# Editing a nanobody against a Porphyromonas levii DUF4406 protein

An aspartate on one of the target's helices sat against the backbone of a nanobody loop, hydrogen-bonding along it like a hook through a chain. The target was a DUF4406 domain-containing protein from Porphyromonas levii, and the binder was a 124-residue nanobody. All structures and binding effects here were computed, not measured.

Target sequence: MKQRIYISGPISGIPFDEAKIRFELAELKLRTAYPNAKMVNPTKHPLPKGMRWEWYMLIDLFLLSFCTHIYQLEGWENSDGAVIEERWSQHMKIKKVLLEPEKSLEKK

Starting nanobody: QVQLVESGGGLVQAGGSLRLSCAASRRTESIYGMAWFRQAPGKEREFVAKIGKFSPKGTYGDSVKGRFTISRDKGKNTVYLQMDSLKPEDTAVYYCAAEDKGYRFSYSSELAYWGQGTQVTVSS

A model of the two together, with the target as the first chain:
Amino acid sequence: MKQRIYISGPISGIPFDEAKIRFELAELKLRTAYPNAKMVNPTKHPLPKGMRWEWYMLIDLFLLSFCTHIYQLEGWENSDGAVIEERWSQHMKIKKVLLEPEKSLEKK
Amino acid sequence: QVQLVESGGGLVQAGGSLRLSCAASRRTESIYGMAWFRQAPGKEREFVAKIGKFSPKGTYGDSVKGRFTISRDKGKNTVYLQMDSLKPEDTAVYYCAAEDKGYRFSYSSELAYWGQGTQVTVSS
Repeated sequence: MKQRIYISGPISGIPFDEAKIRFELAELKLRTAYPNAKMVNPTKHPLPKGMRWEWYMLIDLFLLSFCTHIYQLEGWENSDGAVIEERWSQHMKIKKVLLEPEKSLEKK
Repeated sequence: QVQLVESGGGLVQAGGSLRLSCAASRRTESIYGMAWFRQAPGKEREFVAKIGKFSPKGTYGDSVKGRFTISRDKGKNTVYLQMDSLKPEDTAVYYCAAEDKGYRFSYSSELAYWGQGTQVTVSS
């Protein structure tokens, strides 16, 4: 089965450009470890502006439902969206990906 | 429309404890994360703590980590700040704030509602 990896983590509570960079860095690391996997990066969706937060969450959960794996960024435990995605992944039996932390090289 | 009302401030000796409360005057479906900030005279407003609607873990500023605990009443728009081991440096006006969820692609945590503040004074 081809792996499809959903990237989960904080988006609200930080500047969106910063969130986008963190998700893109995670995507690059995952491609090194899983070169043939499909990446689902929720910061890249071409969704209309002005939608309620709940509609974005519904779409993200729908996409997560087709993933084989979930990769959780540091800080996901403090993000409402990422916590909902974690609970959904448990129900859907989606496997967790753990990468070793080169995060110590990332500056604040 | 939504008003946040802080309570529980006062005068306390160093090493003491206080518990702040913040309640919304009306419930709204748009209140999600809630937070505490503080401002001492002549200083910039400082982040103290925040807690999500669905994520029960608090996030803390470095100056209060390990001494303060944020919590939230389930099913209510009331947040608490338990302040232990208080120091004179904790003297400030404490403000409650709440975020209103915005658009995903502009994912900034905008604090849409602010309380009027409650004074906390820690004497040496």

Residues are numbered sequentially along each chain, not by an antibody scheme. The aspartate was target D80, met by the binder's CDR2 loop. CDR1 reached target W53 and E54, while CDR3 lay against target F16 and Y56. Each variant was built on the best design so far, called the working design.

## K53N/F54L

Binder K53 and F54, in CDR2, both hydrogen-bonded to target D80 through their backbones, and the F54 ring rested against target W53, D80 and I84. Engineered into the starting design, K53N/F54L loosened predicted binding and was dropped. The variant had no reliable pose. Leucine may have been a poor substitute for the flat ring, but the two edits could not be separated.

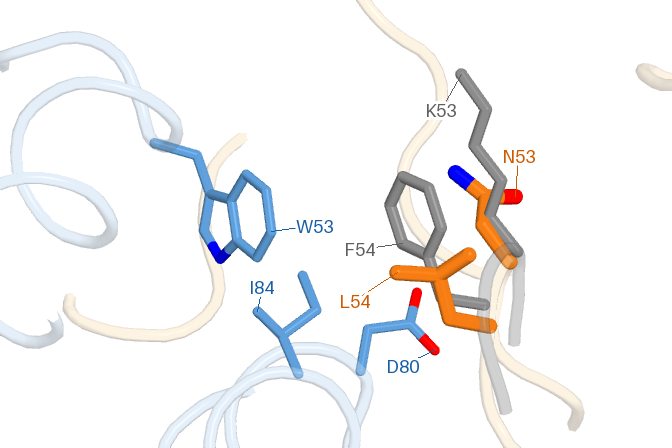
K53N/F54L beside target W53, D80 and I84, with old side chains in gray, new ones in orange and target residues in blue. The close-ups each come from a single predicted structure, whose polar contacts are dashed; the description keeps to bonds found in a majority of the models.

## S55A/P56Y

In CDR2, binder S55 touched target N78 and hydrogen-bonded to D80 through both backbone and side chain, while P56 made no consistent contact. The S55A/P56Y variant's predicted affinity was higher, and it became the working design.

A55 gave up only the side-chain bond. The new binder Y56 lay against target W76, E77, V83 and R87, paired backbones with E77, and hydrogen-bonded to E86 and R87. Binder K57 gained a salt bridge and a backbone bond to E77, though K101 lost target S12 and W53. Tyrosine plausibly suited this greasy patch with charged edges, and removing proline freed a backbone NH, but neither edit was tested alone.

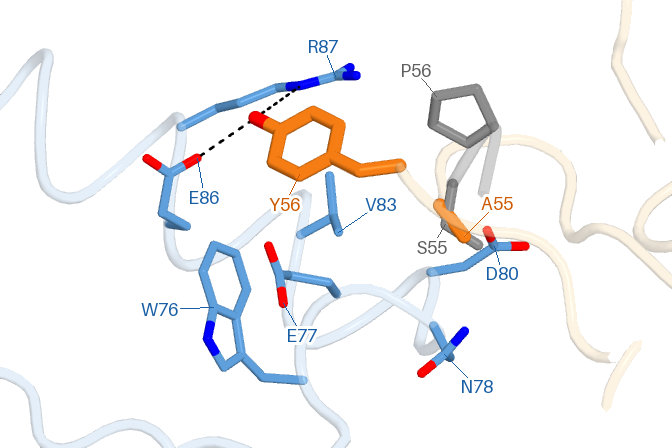
S55A/P56Y with target W76, E77, N78, D80, V83, E86 and R87.

## K53Q

Binder K53 held target D80 only through its backbone. Following K53Q, the modelled complex was about equally stable, and lysine stayed. Glutamine made the same backbone bond, suggesting that positive charge was unnecessary here.

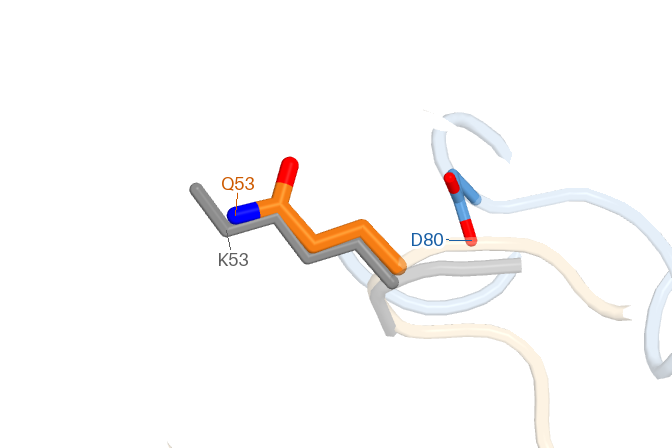
K53Q next to target D80.

## F105V

Binder F105, in CDR3, nestled against target F16, K49 and Y56. The F105V variant was predicted to keep roughly the working design's affinity and was not adopted. Valine merely grazed target G50, and binder R104 lost its bond to the target P42 backbone and its salt bridge to D60. The contacts do not explain why these losses cost so little.

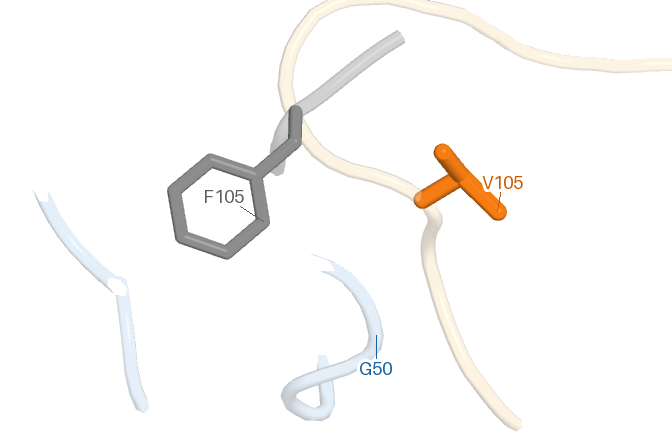
F105V near target G50, with the old binder laid onto the new pose.

## G52E

Binder G52, in CDR2, lay just within reach of target D80. The G52E mutant was expected to bind less avidly than the working design and was discarded. Glutamate bonded to the D80 backbone but brought a negative charge close to that aspartate. Binder F54 also lost target W53, and F105 lost target Y56. Crowding, compounded by repulsion, may have shifted the binder.

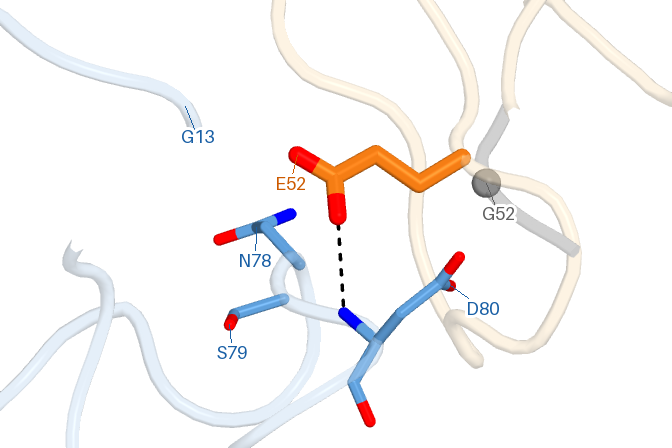
G52E among target G13, N78, S79 and D80.

## F54I

The binder's F54 ring lay against target W53, D80 and I84, with its backbone bonded to D80. Bearing F54I, the binder was predicted to engage the target far less tightly, so phenylalanine stayed. No dependable pose emerged. Isoleucine is hydrophobic too, so the site probably wanted a flat aromatic shape, which would also fit the earlier variant containing leucine.

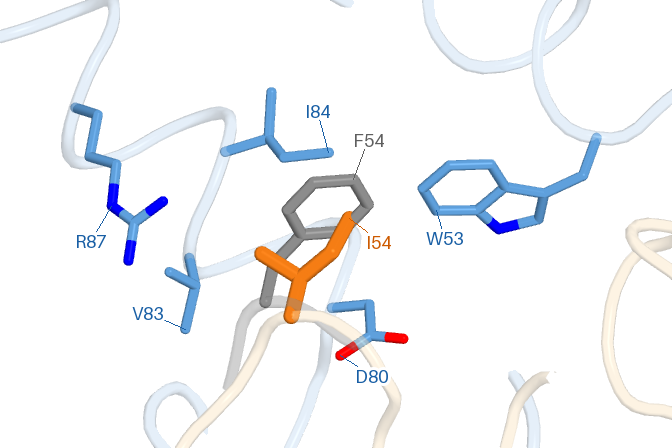
F54I with target W53, D80, V83, I84 and R87.

## G52N

Binder G52 only brushed target D80. Introduced into the working design, G52N greatly loosened predicted binding and was rejected. Its placement on the target was uncertain. Asparagine is neutral, so repulsion could not account for both results at this position. More likely, the loop needed glycine's small size or backbone freedom.

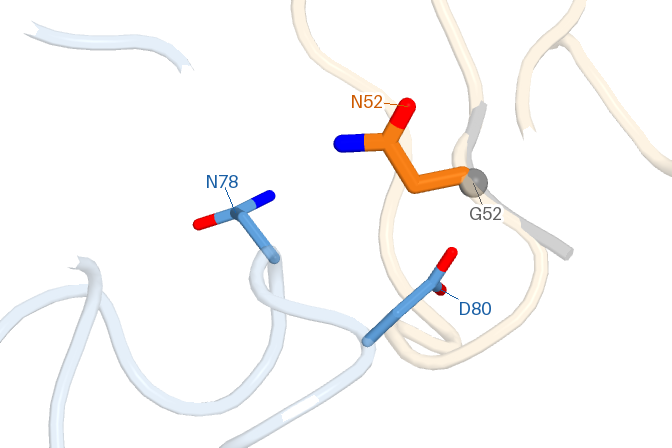
G52N near target N78 and D80, with the variant laid onto the earlier design's pose.

## Y56S/F105L

Binder Y56 spanned target W76, E77, V83, E86 and R87, while F105 met target F16, K49 and Y56. The computed affinity of Y56S/F105L was lower, and the working design stood. There was no trustworthy pose to inspect. Since valine had been tolerated at 105, shrinking the tyrosine to serine was the likelier cause, though unproven.

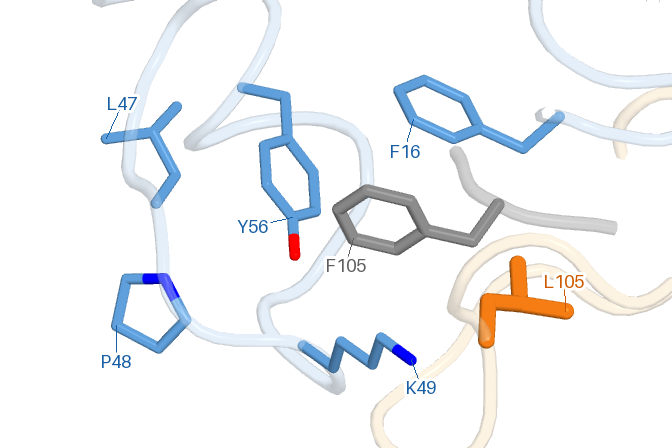
F105L with target F16, L47, P48, K49 and Y56, with the variant laid onto the earlier design's pose.

## Y56S/Y103L

This variant paired the same edit of binder Y56, on the patch around target W76, with one at CDR3's Y103, which lightly touched target S12. Following Y56S/Y103L, the predicted complex was much less stable, and neither edit was kept. The binder again found no convincing pose. Serine could hardly cover the same surface as tyrosine, but Y103L may have contributed.

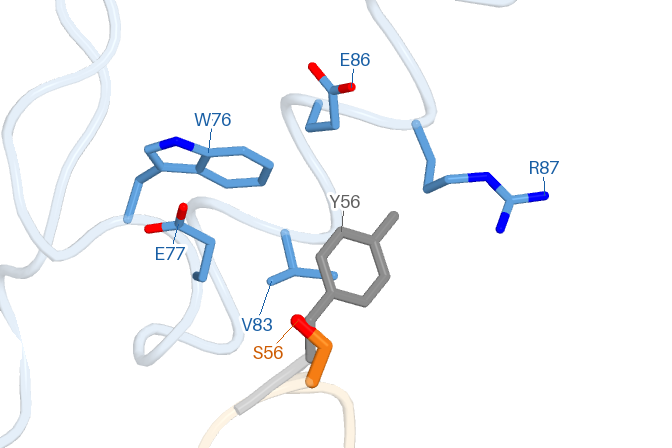
Y56S facing target W76, E77, V83, E86 and R87.

## Y56H/G102R

Besides its ring contacts, binder Y56 hydrogen-bonded to target E86 and R87. G102, in CDR3, skimmed target W53. The Y56H/G102R variant was predicted to lose affinity and was set aside.

Histidine kept target W76, E77 and V83 but lost E86 and R87. Arginine lay against target W53, paired backbones with it and formed a salt bridge to D80, while binder Y107 gained a bond to the target F16 backbone. Perhaps histidine's shorter reach outweighed these additions, or arginine carried a cost of its own.

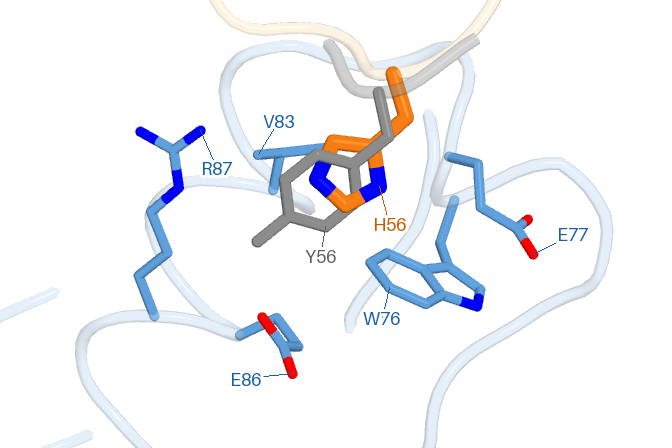
Y56H with target W76, E77, V83, E86 and R87.

## Y107V

Binder Y107, in CDR3, made glancing contact with target G13 and I14. The Y107V mutant was expected to bind about as well as the working design, which kept its tyrosine. Valine had no lasting target contact, so the ring probably contributed little at this stage.

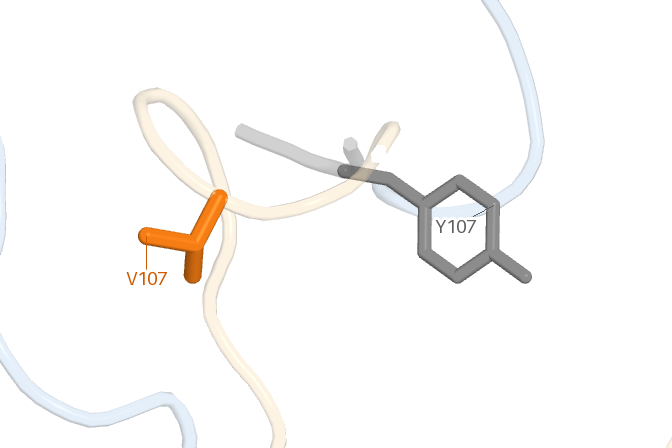
Y107V, with the old binder laid onto the new pose and no target residue close enough to draw.

## R104Y

Binder R104, in CDR3, leaned on target I11 and Y56, bonded to the P42 backbone and formed a salt bridge with D60. Bearing R104Y, the binder engaged the target about as tightly in the prediction, and arginine was retained. Tyrosine settled against target S12 and W53 instead, possibly making up for the lost salt bridge.

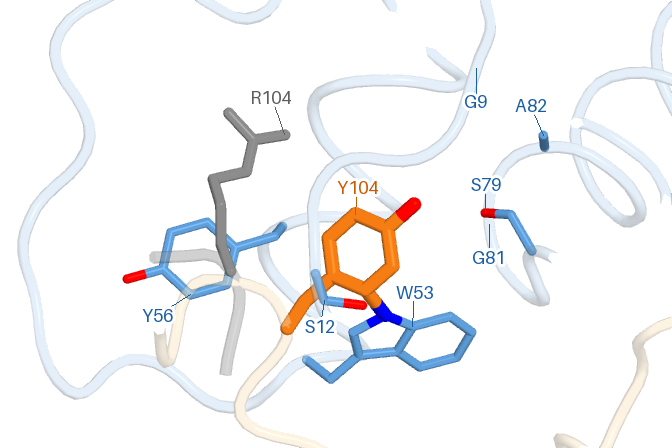
R104Y with nearby target residues including S12, W53 and Y56.

## G52T/Y56L

Binder G52 sat at the edge of target D80, and Y56 covered the patch from target W76 to R87. Built into the working design, G52T/Y56L sharply loosened predicted binding and was abandoned. No pose could be assigned with confidence. Either edit could have been responsible, since threonine added bulk in place of glycine and leucine lacked tyrosine's ring and hydroxyl.

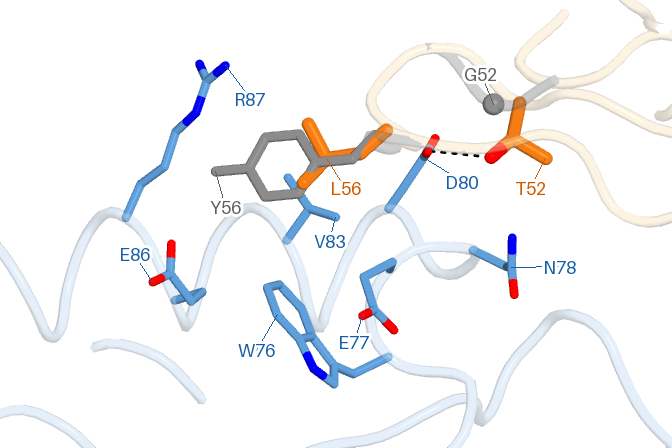
G52T/Y56L with target W76, E77, N78, D80, V83, E86 and R87.

## F105Y

Binder F105 rested among target F16, K49 and Y56. The F105Y variant's predicted affinity was much higher, and it became the working design.

Tyrosine kept those neighbors, added target L47 and hydrogen-bonded to its backbone. Binder T59 came against target N78 and the Y103 backbone bonded to target S12, while Y32 lost target W53 and R104 lost its P42 bond. The added hydroxyl likely anchored a ring that already fitted.

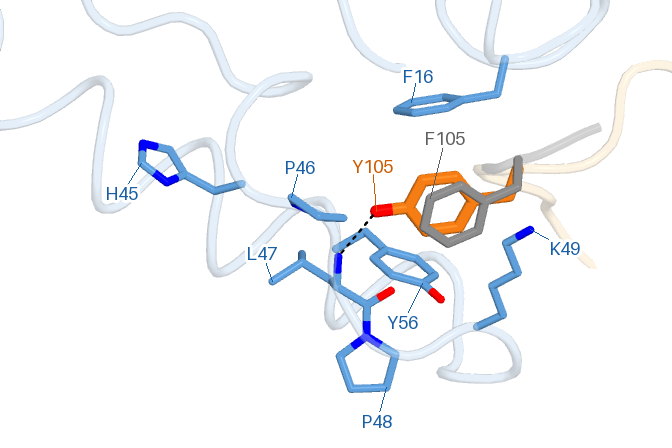
F105Y with nearby target residues including F16, L47, K49 and Y56.

## Y105W

Binder Y105 touched target F16, L47, K49 and Y56 and bonded to the L47 backbone. Following Y105W, the modelled complex was far less stable, so tyrosine stayed. Tryptophan kept only target F16 and Y56, and the T59 and Y103 contacts gained with tyrosine vanished. The larger ring, lacking the hydroxyl, apparently could not reproduce that anchoring.

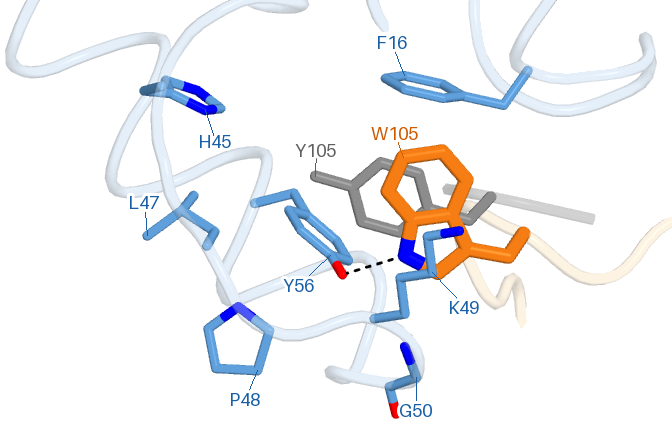
Y105W with nearby target residues including F16, L47, K49 and Y56.

## Y32L/Y103F

Binder Y32, in CDR1, hydrogen-bonded to target E54, and the Y103 backbone bonded to target S12. The Y32L/Y103F variant was predicted to lose a great deal of affinity and was not carried forward.

Both bonds disappeared. L32 met target W53, F103 moved against target G50 and M51, and binder R104 picked up target S12, W53 and M57. Binder Y105 lost its L47 bond, and T59 lost target N78. CDR3 seemed to have shifted, though which edit moved it was unclear.

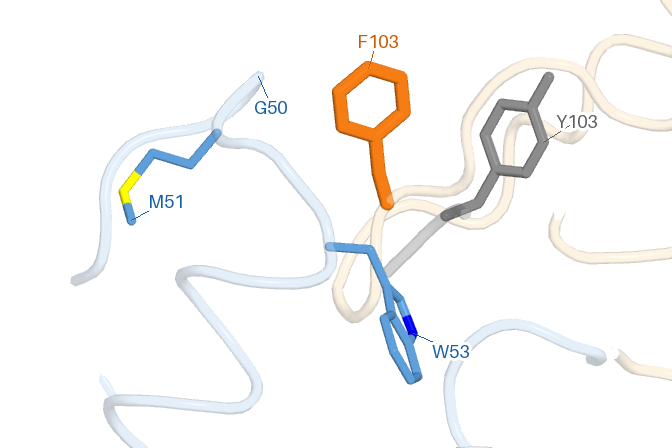
Y103F with target G50, M51 and W53.

## K53R

Binder K53 still met target D80 through its backbone alone. The K53R mutant was expected to bind less avidly and was dropped. Arginine kept that bond and binder Y32 regained target W53, but the Y105 bond to target L47 and the T59 contact with target N78 were lost. Since glutamine had been tolerated earlier, arginine's bulk may have nudged the pose.

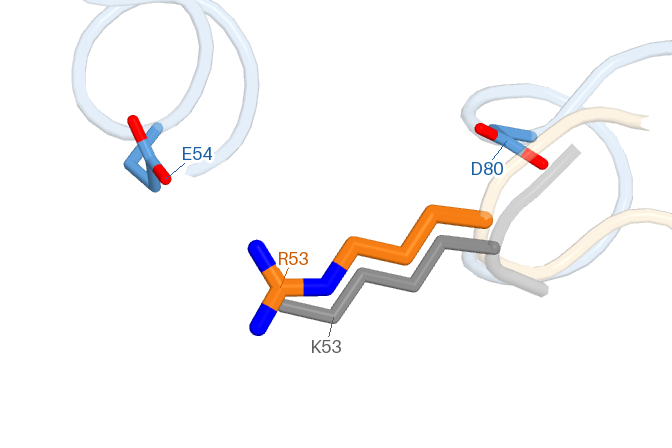
K53R near target E54 and D80.

## What this target wants

The best design carried S55A/P56Y/F105Y. It was predicted to bind far better than the starting nanobody, with a moderately confident interface.

Final nanobody: QVQLVESGGGLVQAGGSLRLSCAASRRTESIYGMAWFRQAPGKEREFVAKIGKFAYKGTYGDSVKGRFTISRDKGKNTVYLQMDSLKPEDTAVYYCAAEDKGYRYSYSSELAYWGQGTQVTVSS

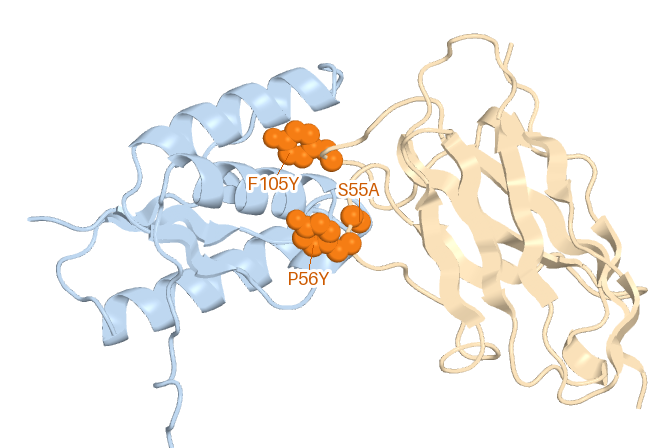
The final complex, with the target in pale blue, the binder in pale orange and side chains that differ from the start as orange spheres.

The predictions favored three aromatic anchors on the binder. F54 lay against target W53 and I84. Y56 covered target W76, E77 and V83 while bonding to E86 and R87, although its evidence came entirely from paired edits. Y105 sat against target F16 and Y56 and bonded to the L47 backbone. Both tyrosines combined a ring for nonpolar surface with a hydroxyl for polar partners.

The models also favored an undisturbed CDR2 backbone along target E77, N78 and D80, with glycine at binder position 52. Binder positions 104 and 107 looked more forgiving, and 53 accepted glutamine, though these tests preceded F105Y. The predictions argued against adding a side chain at 52, an aliphatic residue at 54, arginine at 53, tryptophan at 105, or the Y32L/Y103F pair.